How does a nanobody grip a surface where greasy side chains lie among polar and charged ones? Covering the former sheds water favorably, but burying the latter without partners is costly. The target here is a CMP/dCMP-type deaminase domain-containing protein from Gammaproteobacteria.

Target sequence: MPFIASKKAVSGNVGSVLVTPDGKVYKGVSVNTPCSLGFCGEHAAVAALMADRKAVIHSIISVDDGGEVIPPCGRCRQLLLFLHEHNQNTKIYINNNGGFVSLSELMPYSKGA

Starting nanobody: QVQLVESGGGLVQTGGSLRLSCAASGRTFSIAEMGWFRQAPGKEREFVSSILWNIDLTFYANSVKGRFTISRDNAKNTVYLQMNSLKAEDTAVYYCAADLLDKPPKRPGGGYYYWGQGTQVTVSS

This is the structural model for those sequences.
């Protein structure tokens, strides 16, 4: 359910949850604005993670407002890679049937942290 | 190490119900996800359902949605699969599997490091 904070700021249509190797859970929602000032739910979840001084992500799942699991966009994939070298192995869910791939599979031949 | 023991399989008539259980023991605090797979004779093992331990999120194969329900009991480190409205095509050996928080996703095989021995489910008319 979107949250309308103003005419120019709406909580977005994507929610993201990530889990760390020590079992902690971080969540984020996307923010939509004009002039491309918004950000993805993955960015919000990463911000929460980093506020707790953590960077390694075991798994991440993002869901749109229709309930569909979606993989992160390319920008978010690069963000996850830069956070820590171990995130090449992050488990990324890609569909509503439990399907997943590693982040390195989504970003072949990339340079990360 | 994590050991997984399935129970609850058996013979049931079409339209009937069974409840499978999978008890985990050992290093259970490392569990990230538990799930159920099944394998019919002559077919590849297929995903049935899973539950993410830390966020209580569940997944289902399309063929079982609406009929099967996965749940867990954290105190007993046990996952359950309630199977309703059973059909002949549900006949298979059902395997419990577990993924760990401190290991990268496994390839191939659905990313699960530990597997049970399997329990037979047979649905007859």
């Amino acid at each position: 359910m979107p949250f309308i904070a103003s005419k120019k700021a709406v909580s977005g249509n994507v929610g993201s949850v990530l889990v760390t190797p020590d079992g902690k859970v971080y969540k984020g929602v996307s923010v939509n604005t004009p002039c491309s000032l918004g950000f993805c739910g993955e960015h919000a979840a990463v911000a929460a993670l980093m506020a707790d001084r953590k960077a390694v992500i075991h798994s991440i799942i993002s869901v749109d407002d229709g309930g569909e699991v979606i993989p992160p966009c390319g920008r978010c994939r690069q963000l996850l890679l830069f956070l820590h070298e171990h995130n090449q192995n992050t488990k990324i869910y890609i569909n509503n049937n439990g399907g997943f791939v590693s982040l390195s599979e989504l970003m072949p031949y990339s340079k990360g942290a | 190490q994590v050991q997984l023991v399935e129970s609850g399989g058996g013979l049931v008539q079409t339209g009937g119900s069974l409840r499978l259980s999978c008890a985990a023991s050992g290093r259970t605090f490392s569990i990230a996800e538990m799930g159920w797979f099944r394998q019919a004779p002559g077919k590849e093992r297929e995903f049935v359902s899973s539950i993410l331990w830390n966020i209580d999120l569940t997944f289902y194969a399309n063929s079982v949605k609406g009929r099967f329900t996965i749940s867990r009991d954290n105190a007993k480190n046990t996952v359950y699969l309630q199977m309703n409205s059973l059909k002949a095509e549900d006949t298979a050996v059902y395997y419990c599997a577990a993924d760990l928080l401190d290991k990268p996703p496994k390839r191939p095989g659905g990313g699960y490091y530990y597997w049970g021995q399997g329990t037979q489910v047979t649905v007859s008319s």

All structures and binding outcomes here are a model's predictions, not measurements. Numbering runs sequentially along each chain rather than by an antibody scheme. Mutations are always in the binder, and each variant is compared with the template, the best design so far.

Q: What do D99E, P104F and P105Y do in CDR3? Asp99 forms a salt bridge with target Lys91, Pro104 touches target Asn89, and Pro105 meets target Asn89, Lys91 and Phe100.

A: The trio is predicted to be tolerated, without gain, so the template stays. Glu99 keeps the bridge and hydrogen-bonds to target His58, Phe104 fills a patch around that histidine, and Tyr105 meets target His86. Losing binder Leu100's backbone hydrogen bond and Arg107's salt bridge may offset this.

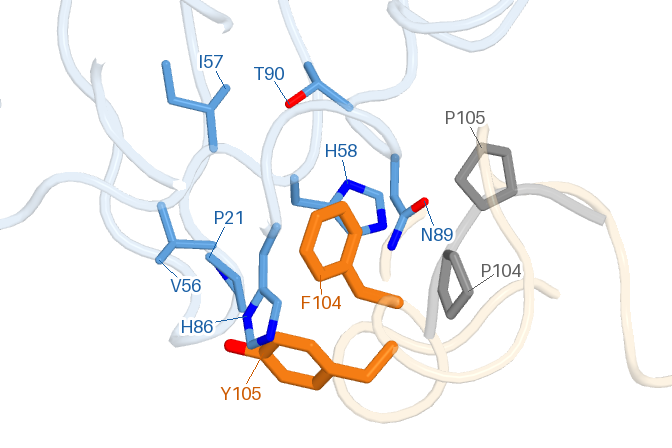
P104F and P105Y near target His58, His86 and Asn89, with old side chains gray, new ones orange and target residues blue. Dashes in these pictures mark polar contacts in a single prediction; the text follows the consensus of the predictions, so the two can differ.

Q: What about A32K, L52Y and F59S? Ala32 in CDR1 grazes target His58. In CDR2, Leu52 and Phe59 rest on target Tyr93, with Phe59 also covering the target's Asn96–Gly98 loop.

A: This variant is far less likely to bind, by the model, which finds no reliable pose. Serine probably cannot replace the ring's broad surface, though the larger Lys32 or Tyr52 could also interfere.

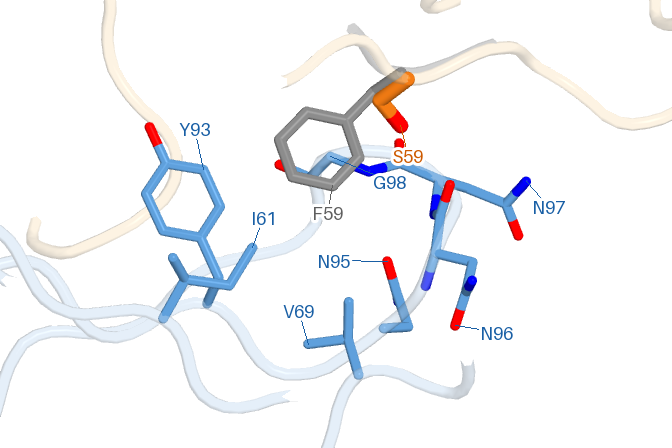
F59S, overlaid on the template's pose, beside target Tyr93 and Asn95–Gly98.

Q: How do E33V, I55Q, L101H and P104F fare? Glu33 pairs with target Lys91 and hydrogen-bonds to target Tyr93. Ile55 touches target Val17 and Val25, Leu101 target Pro21 and Gly23, and Pro104 target Asn89.

A: The prediction is severely damaging, with no dependable complex. Removing a charge partner while making two nonpolar contacts polar is a plausible cause.

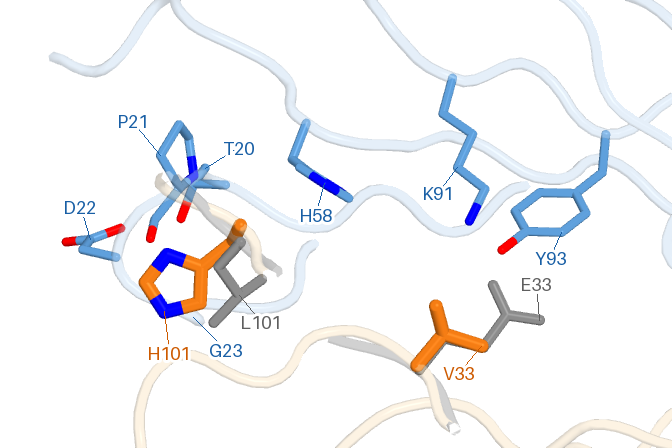
L101H and E33V, overlaid on the template's pose, near target Pro21, His58, Lys91 and Tyr93.

Q: And E33D, F59A, L101N and G110D? Glu33 holds target Lys91 and Tyr93, Phe59 covers target Tyr93 and the following loop, Leu101 meets target Pro21, and Gly110 brushes target Phe100.

A: Binding becomes much less likely, by the model, and no convincing pose emerges. Aspartate may fall short of Glu33's partners, while alanine and asparagine give up nonpolar surface.

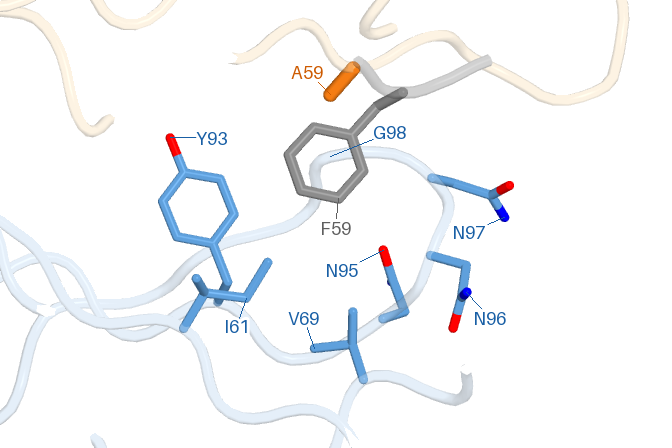
F59A beside target Ile61, Tyr93 and Asn95–Gly98.

Q: What follows from D99E, K103E and P104F? Asp99 bridges to target Lys91, Lys103 skims target His58, and Pro104 contacts target Asn89.

A: The combination is predicted to be advantageous and becomes the template. Phe104 spreads over target Pro21, Val56, Ile57, His58, His86, Asn89 and Thr90, probably burying surface that proline cannot reach. Glu99 adds a hydrogen bond to target His58, and Glu103 makes no steady contact. Since the first variant also has Glu99 and Phe104, that pair does not guarantee a gain.

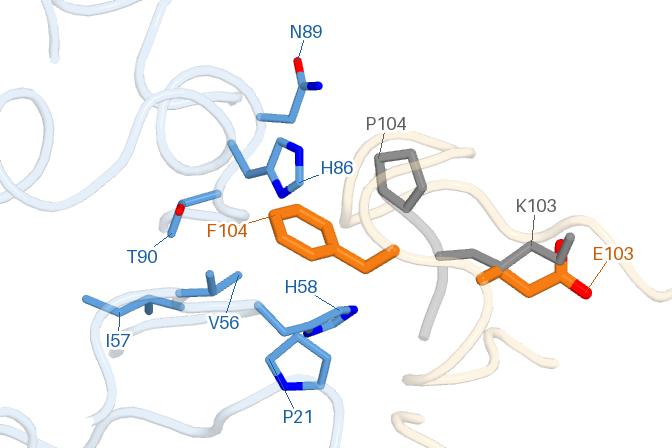
P104F and K103E, with the old binder overlaid on the new pose, near target Val56–His58, His86 and Asn89.

Q: What happens with L52V, I55S, L100Y and L101I? Leu52 lies on target Tyr93, Ile55 on target Val17 and Val19, and Leu101 on target Val19, Pro21 and His58. Leu100 just reaches that histidine.

A: The set is predicted to be highly damaging, leaving no trustworthy pose. Smaller side chains at 52 and 55 may leave gaps, and the reshaped CDR3 pair may fit poorly.

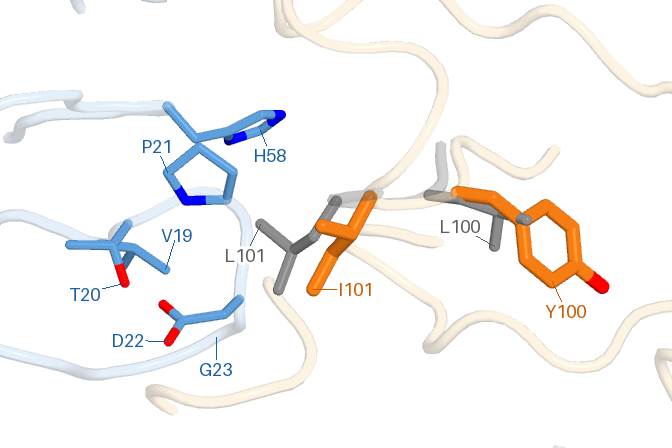
L101I and L100Y beside target Val19–Gly23 and His58.

Q: How does the model judge M34V, P105Y and P108G? Met34 has no steady target contact, Pro105 touches target His86, and Pro108 touches target Asn89.

A: It finds the variant more likely to bind, and all three mutations carry forward. Tyr105 stays on target His86, Gly108 barely reaches target Asn89, and Val34 remains off the interface. The contacts do not clearly explain the gain; replacing two prolines may let CDR3 settle differently.

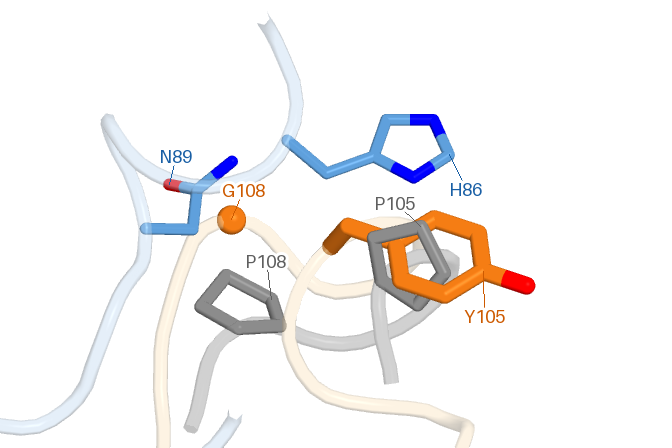
P105Y and P108G near target His86 and Asn89.

Q: What comes of A32S, E33A and F104E? Ala32 grazes target His58, Glu33 engages target Lys91 and Tyr93, and Phe104 covers the target's His58 patch.

A: Heavy damage is predicted. Ser32 still only grazes the histidine, while Ala33 and Glu104 have no steady contacts. Losing a salt bridge and an aromatic anchor together probably explains the drop.

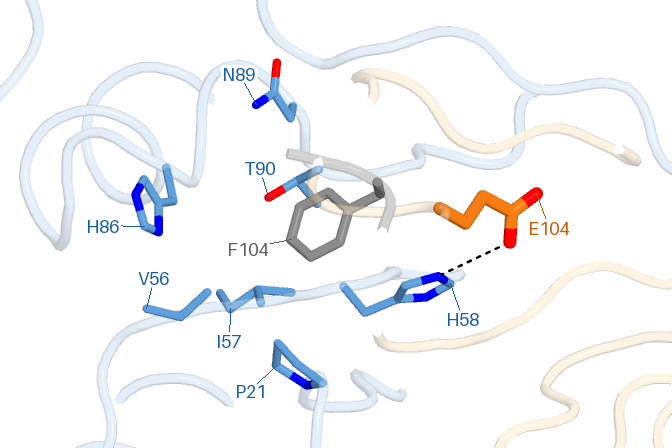
F104E beside target Val56–His58, His86, Asn89 and Thr90.

Q: What about L52I, F104L and G111V? Leu52 contacts target Tyr93, Phe104 spans target Val56–His58, Asn89 and Thr90, and Gly111 brushes target Phe100.

A: By the model, this variant is less likely to bind. Ile52 keeps its partner and Val111 has none, while Leu104 retains only target His58 and Asn89. Leucine may be too small for this patch.

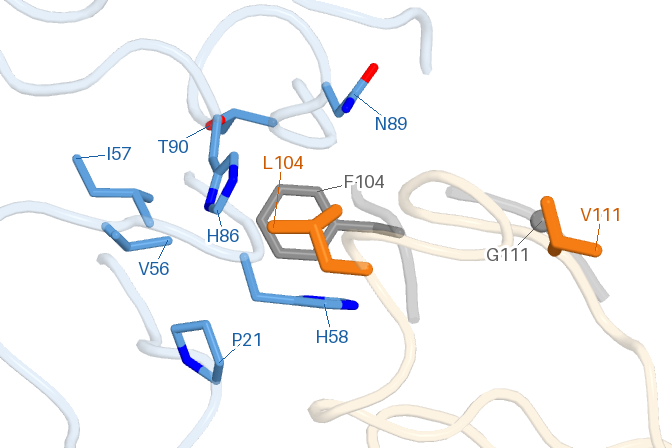
F104L and G111V, shown with target Val56–His58, Asn89 and Thr90.

Q: What do F59L, E99R and L101I bring? Phe59 covers target Tyr93 and Asn96–Gly98, Glu99 engages target His58 and Lys91, and Leu101 touches target Pro21 and His58.

A: They are predicted to be very damaging, and no credible pose remains. Arginine would face the like charge of target Lys91, a likely repulsion, though the other mutations may contribute.

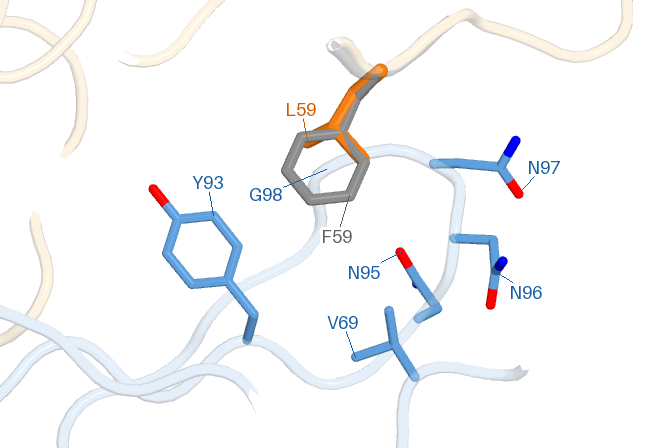
F59L, overlaid on the template's pose, near target Tyr93 and Asn95–Gly98.

Q: How do L101V, F104W and G110A perform? Leu101 meets target Pro21 and His58, Phe104 fills the neighboring patch, and Gly110 skims target Asn89, Lys91 and Phe100.

A: The model rates binding far less likely. Val101 keeps its partners and Ala110 presses on target Lys91 and Phe100, but Trp104 misses target Val56. Binder Asn54 and Ile55 also lose contacts, suggesting that a reshaped CDR3 unseats CDR2.

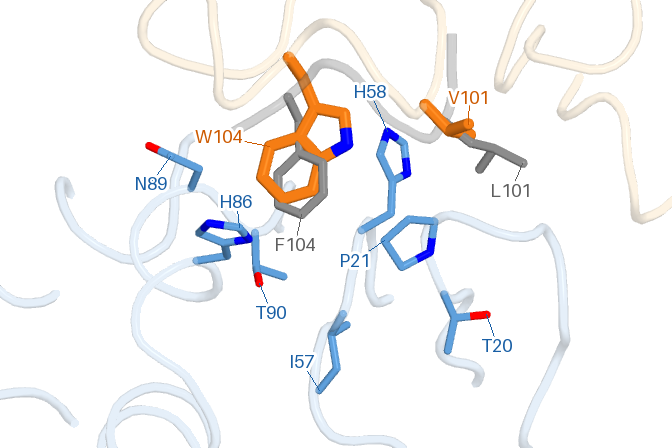
F104W and L101V near target Pro21, Ile57, His58 and Asn89.

Q: And L52I, E99D and Y105P? Leu52 touches target Tyr93, Glu99 holds target His58 and Lys91, and Tyr105 leans on target His86.

A: These are predicted to be damaging. Ile52 adds target Ile61, Asp99 keeps only the salt bridge, and Pro105 shifts to target Lys91 and Phe100. Leaving target His86 may matter, although L52I also appears in an earlier setback.

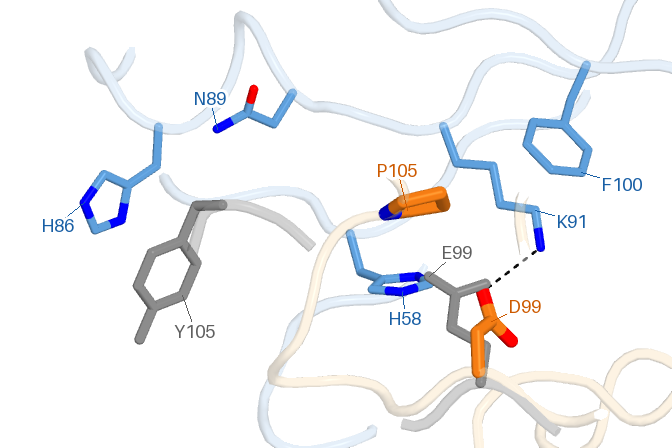
E99D and Y105P among target His58, His86, Lys91 and Phe100.

Q: What results from E33Q, L101F and Y112H? Glu33 pairs with target Lys91 and Tyr93, Leu101 sits on target Pro21 and His58, and Tyr112 grazes target Phe100.

A: The variant is much less likely to bind, by the model, and lacks a reliable pose. Glutamine can hydrogen-bond but cannot form the salt bridge, and Phe101 may crowd its site.

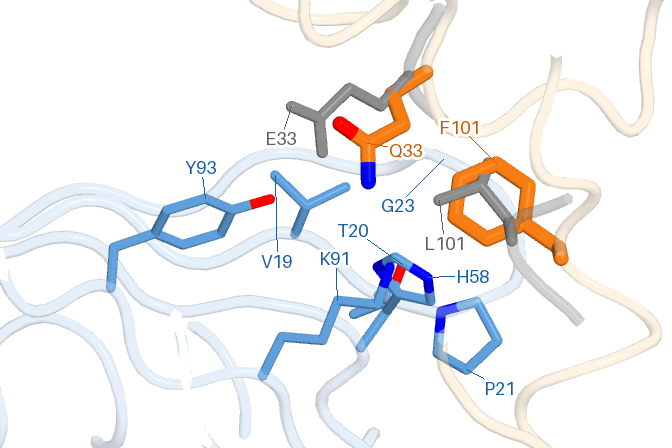
L101F and E33Q near target Pro21, His58, Lys91 and Tyr93.

Q: What is the effect of I31L, N54T, D56G and Y112F? Ile31 and Asp56 lack steady contacts, and Tyr112 grazes target Phe100. Asn54 touches target Val19 and hydrogen-bonds to the backbone of target Gly23.

A: The prediction is advantageous, giving a new template. Thr54 keeps only target Val19, Phe112 still grazes target Phe100, and Leu31 and Gly56 stay clear. The contacts leave the gain unexplained, but the hydrogen bond appears dispensable.

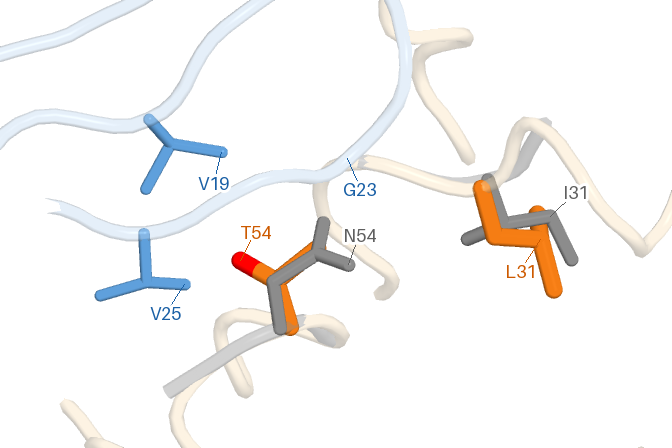
N54T and I31L, shown with target Val19, Gly23 and Val25.

Q: Where do T54L, L57I and E99D lead? Thr54 touches target Val19, Leu57 barely meets target Ile61, and Glu99 engages target His58 and Lys91.

A: This variant is more likely to bind, by the model, and takes over as template. Leu54 lies on target Gly23 and Val25, Ile57 nestles against target Ile61, and Asp99 preserves the salt bridge. Better nonpolar packing by CDR2 is the likely reason, and either acid seems workable at 99.

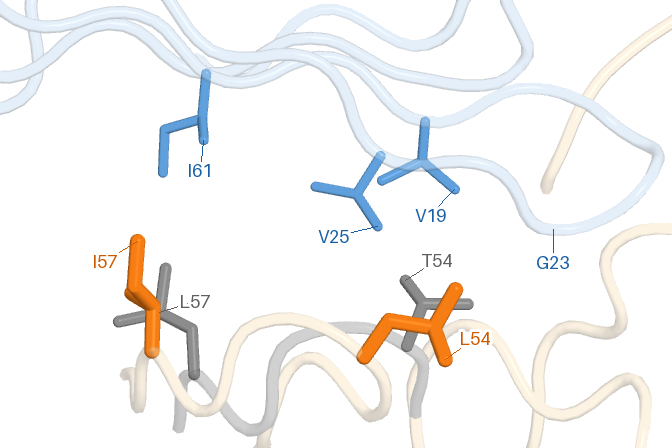
T54L and L57I beside target Val19, Gly23, Val25 and Ile61.

Q: What about I57T, Y105E and F112T? Ile57 contacts target Ile61, Tyr105 covers target Pro21, Val56 and His86, and Phe112 now rests on target Phe100.

A: Together they are predicted to be severely damaging. Thr57 barely reaches its partner, Thr112 loses contact, and Glu105 keeps only target His86. Its new hydrogen bond there apparently cannot repay the lost packing.

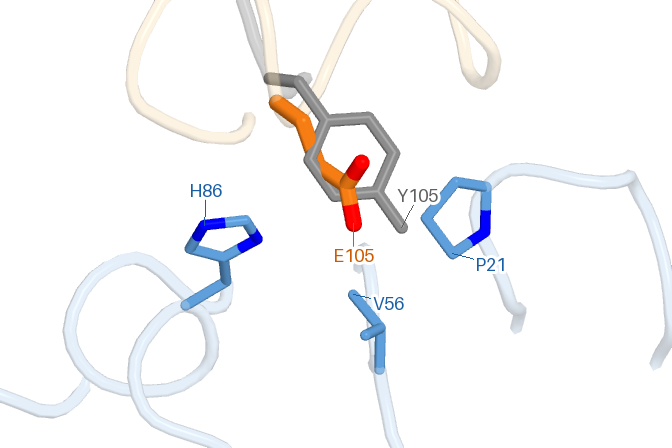
Y105E near target Pro21, Val56 and His86.

Q: How do L31I, I57T and Y105P fare? Leu31 has no steady contact, Ile57 meets target Ile61, and Tyr105 spans target Pro21, Val56 and His86.

A: Binding is less likely, by the model. Ile31 stays clear, while Thr57 and Pro105 only brush target Ile61 and His86, respectively. Thinner packing at either site could account for it.

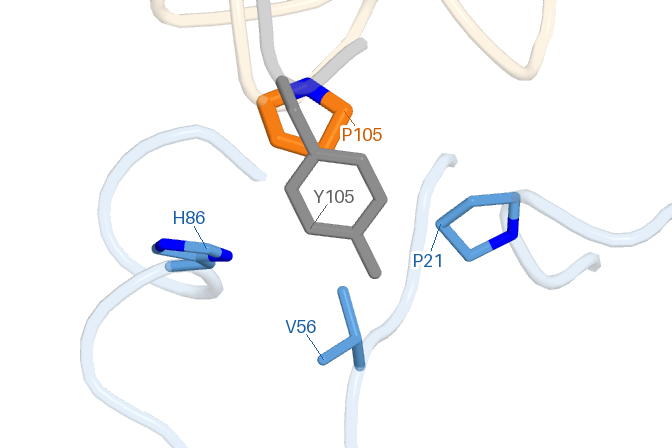
Y105P beside target Pro21, Val56 and His86.

The best design is the template produced by T54L, L57I and E99D. It is predicted to be far more likely to bind than the start, with a confidently modelled interface. Overall it carries I31L, M34V, N54L, D56G, L57I, K103E, P104F, P105Y, P108G and Y112F.

Final nanobody: QVQLVESGGGLVQTGGSLRLSCAASGRTFSLAEVGWFRQAPGKEREFVSSILWLIGITFYANSVKGRFTISRDNAKNTVYLQMNSLKAEDTAVYYCAADLLDEFYKRGGGGFYYWGQGTQVTVSS

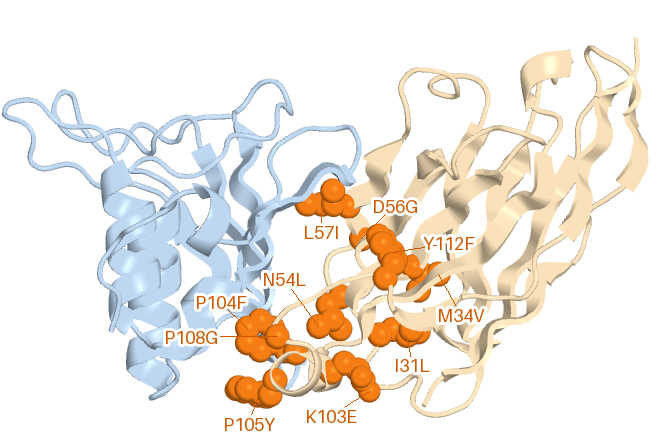
The final complex, with the target pale blue, the binder pale orange and side chains that differ from the start as orange spheres.

What does this target want from a binder? Mutations always come in groups here, so each preference is an inference. The predictions favor acids facing target Lys91: glutamate at binder position 33, and aspartate or glutamate at 99. They favor aromatic rings too, with Phe59 over target Tyr93 and its adjoining loop, Phe104 in the target's His58 patch, Tyr105 by target His86, and Phe112 on target Phe100.

Aliphatic binder side chains complete the predicted fit: Leu52 on target Tyr93, Leu54 and Ile55 over the target's valines, Ile57 on target Ile61, and Leu101 by target Pro21. The predictions disfavor removing or reversing the acidic charges, shrinking the rings, and putting small polar or charged groups on nonpolar patches. Shape seems to matter as well, since even conservative replacements of Leu52, Leu101 or Phe104 appear only in variants predicted to bind less well.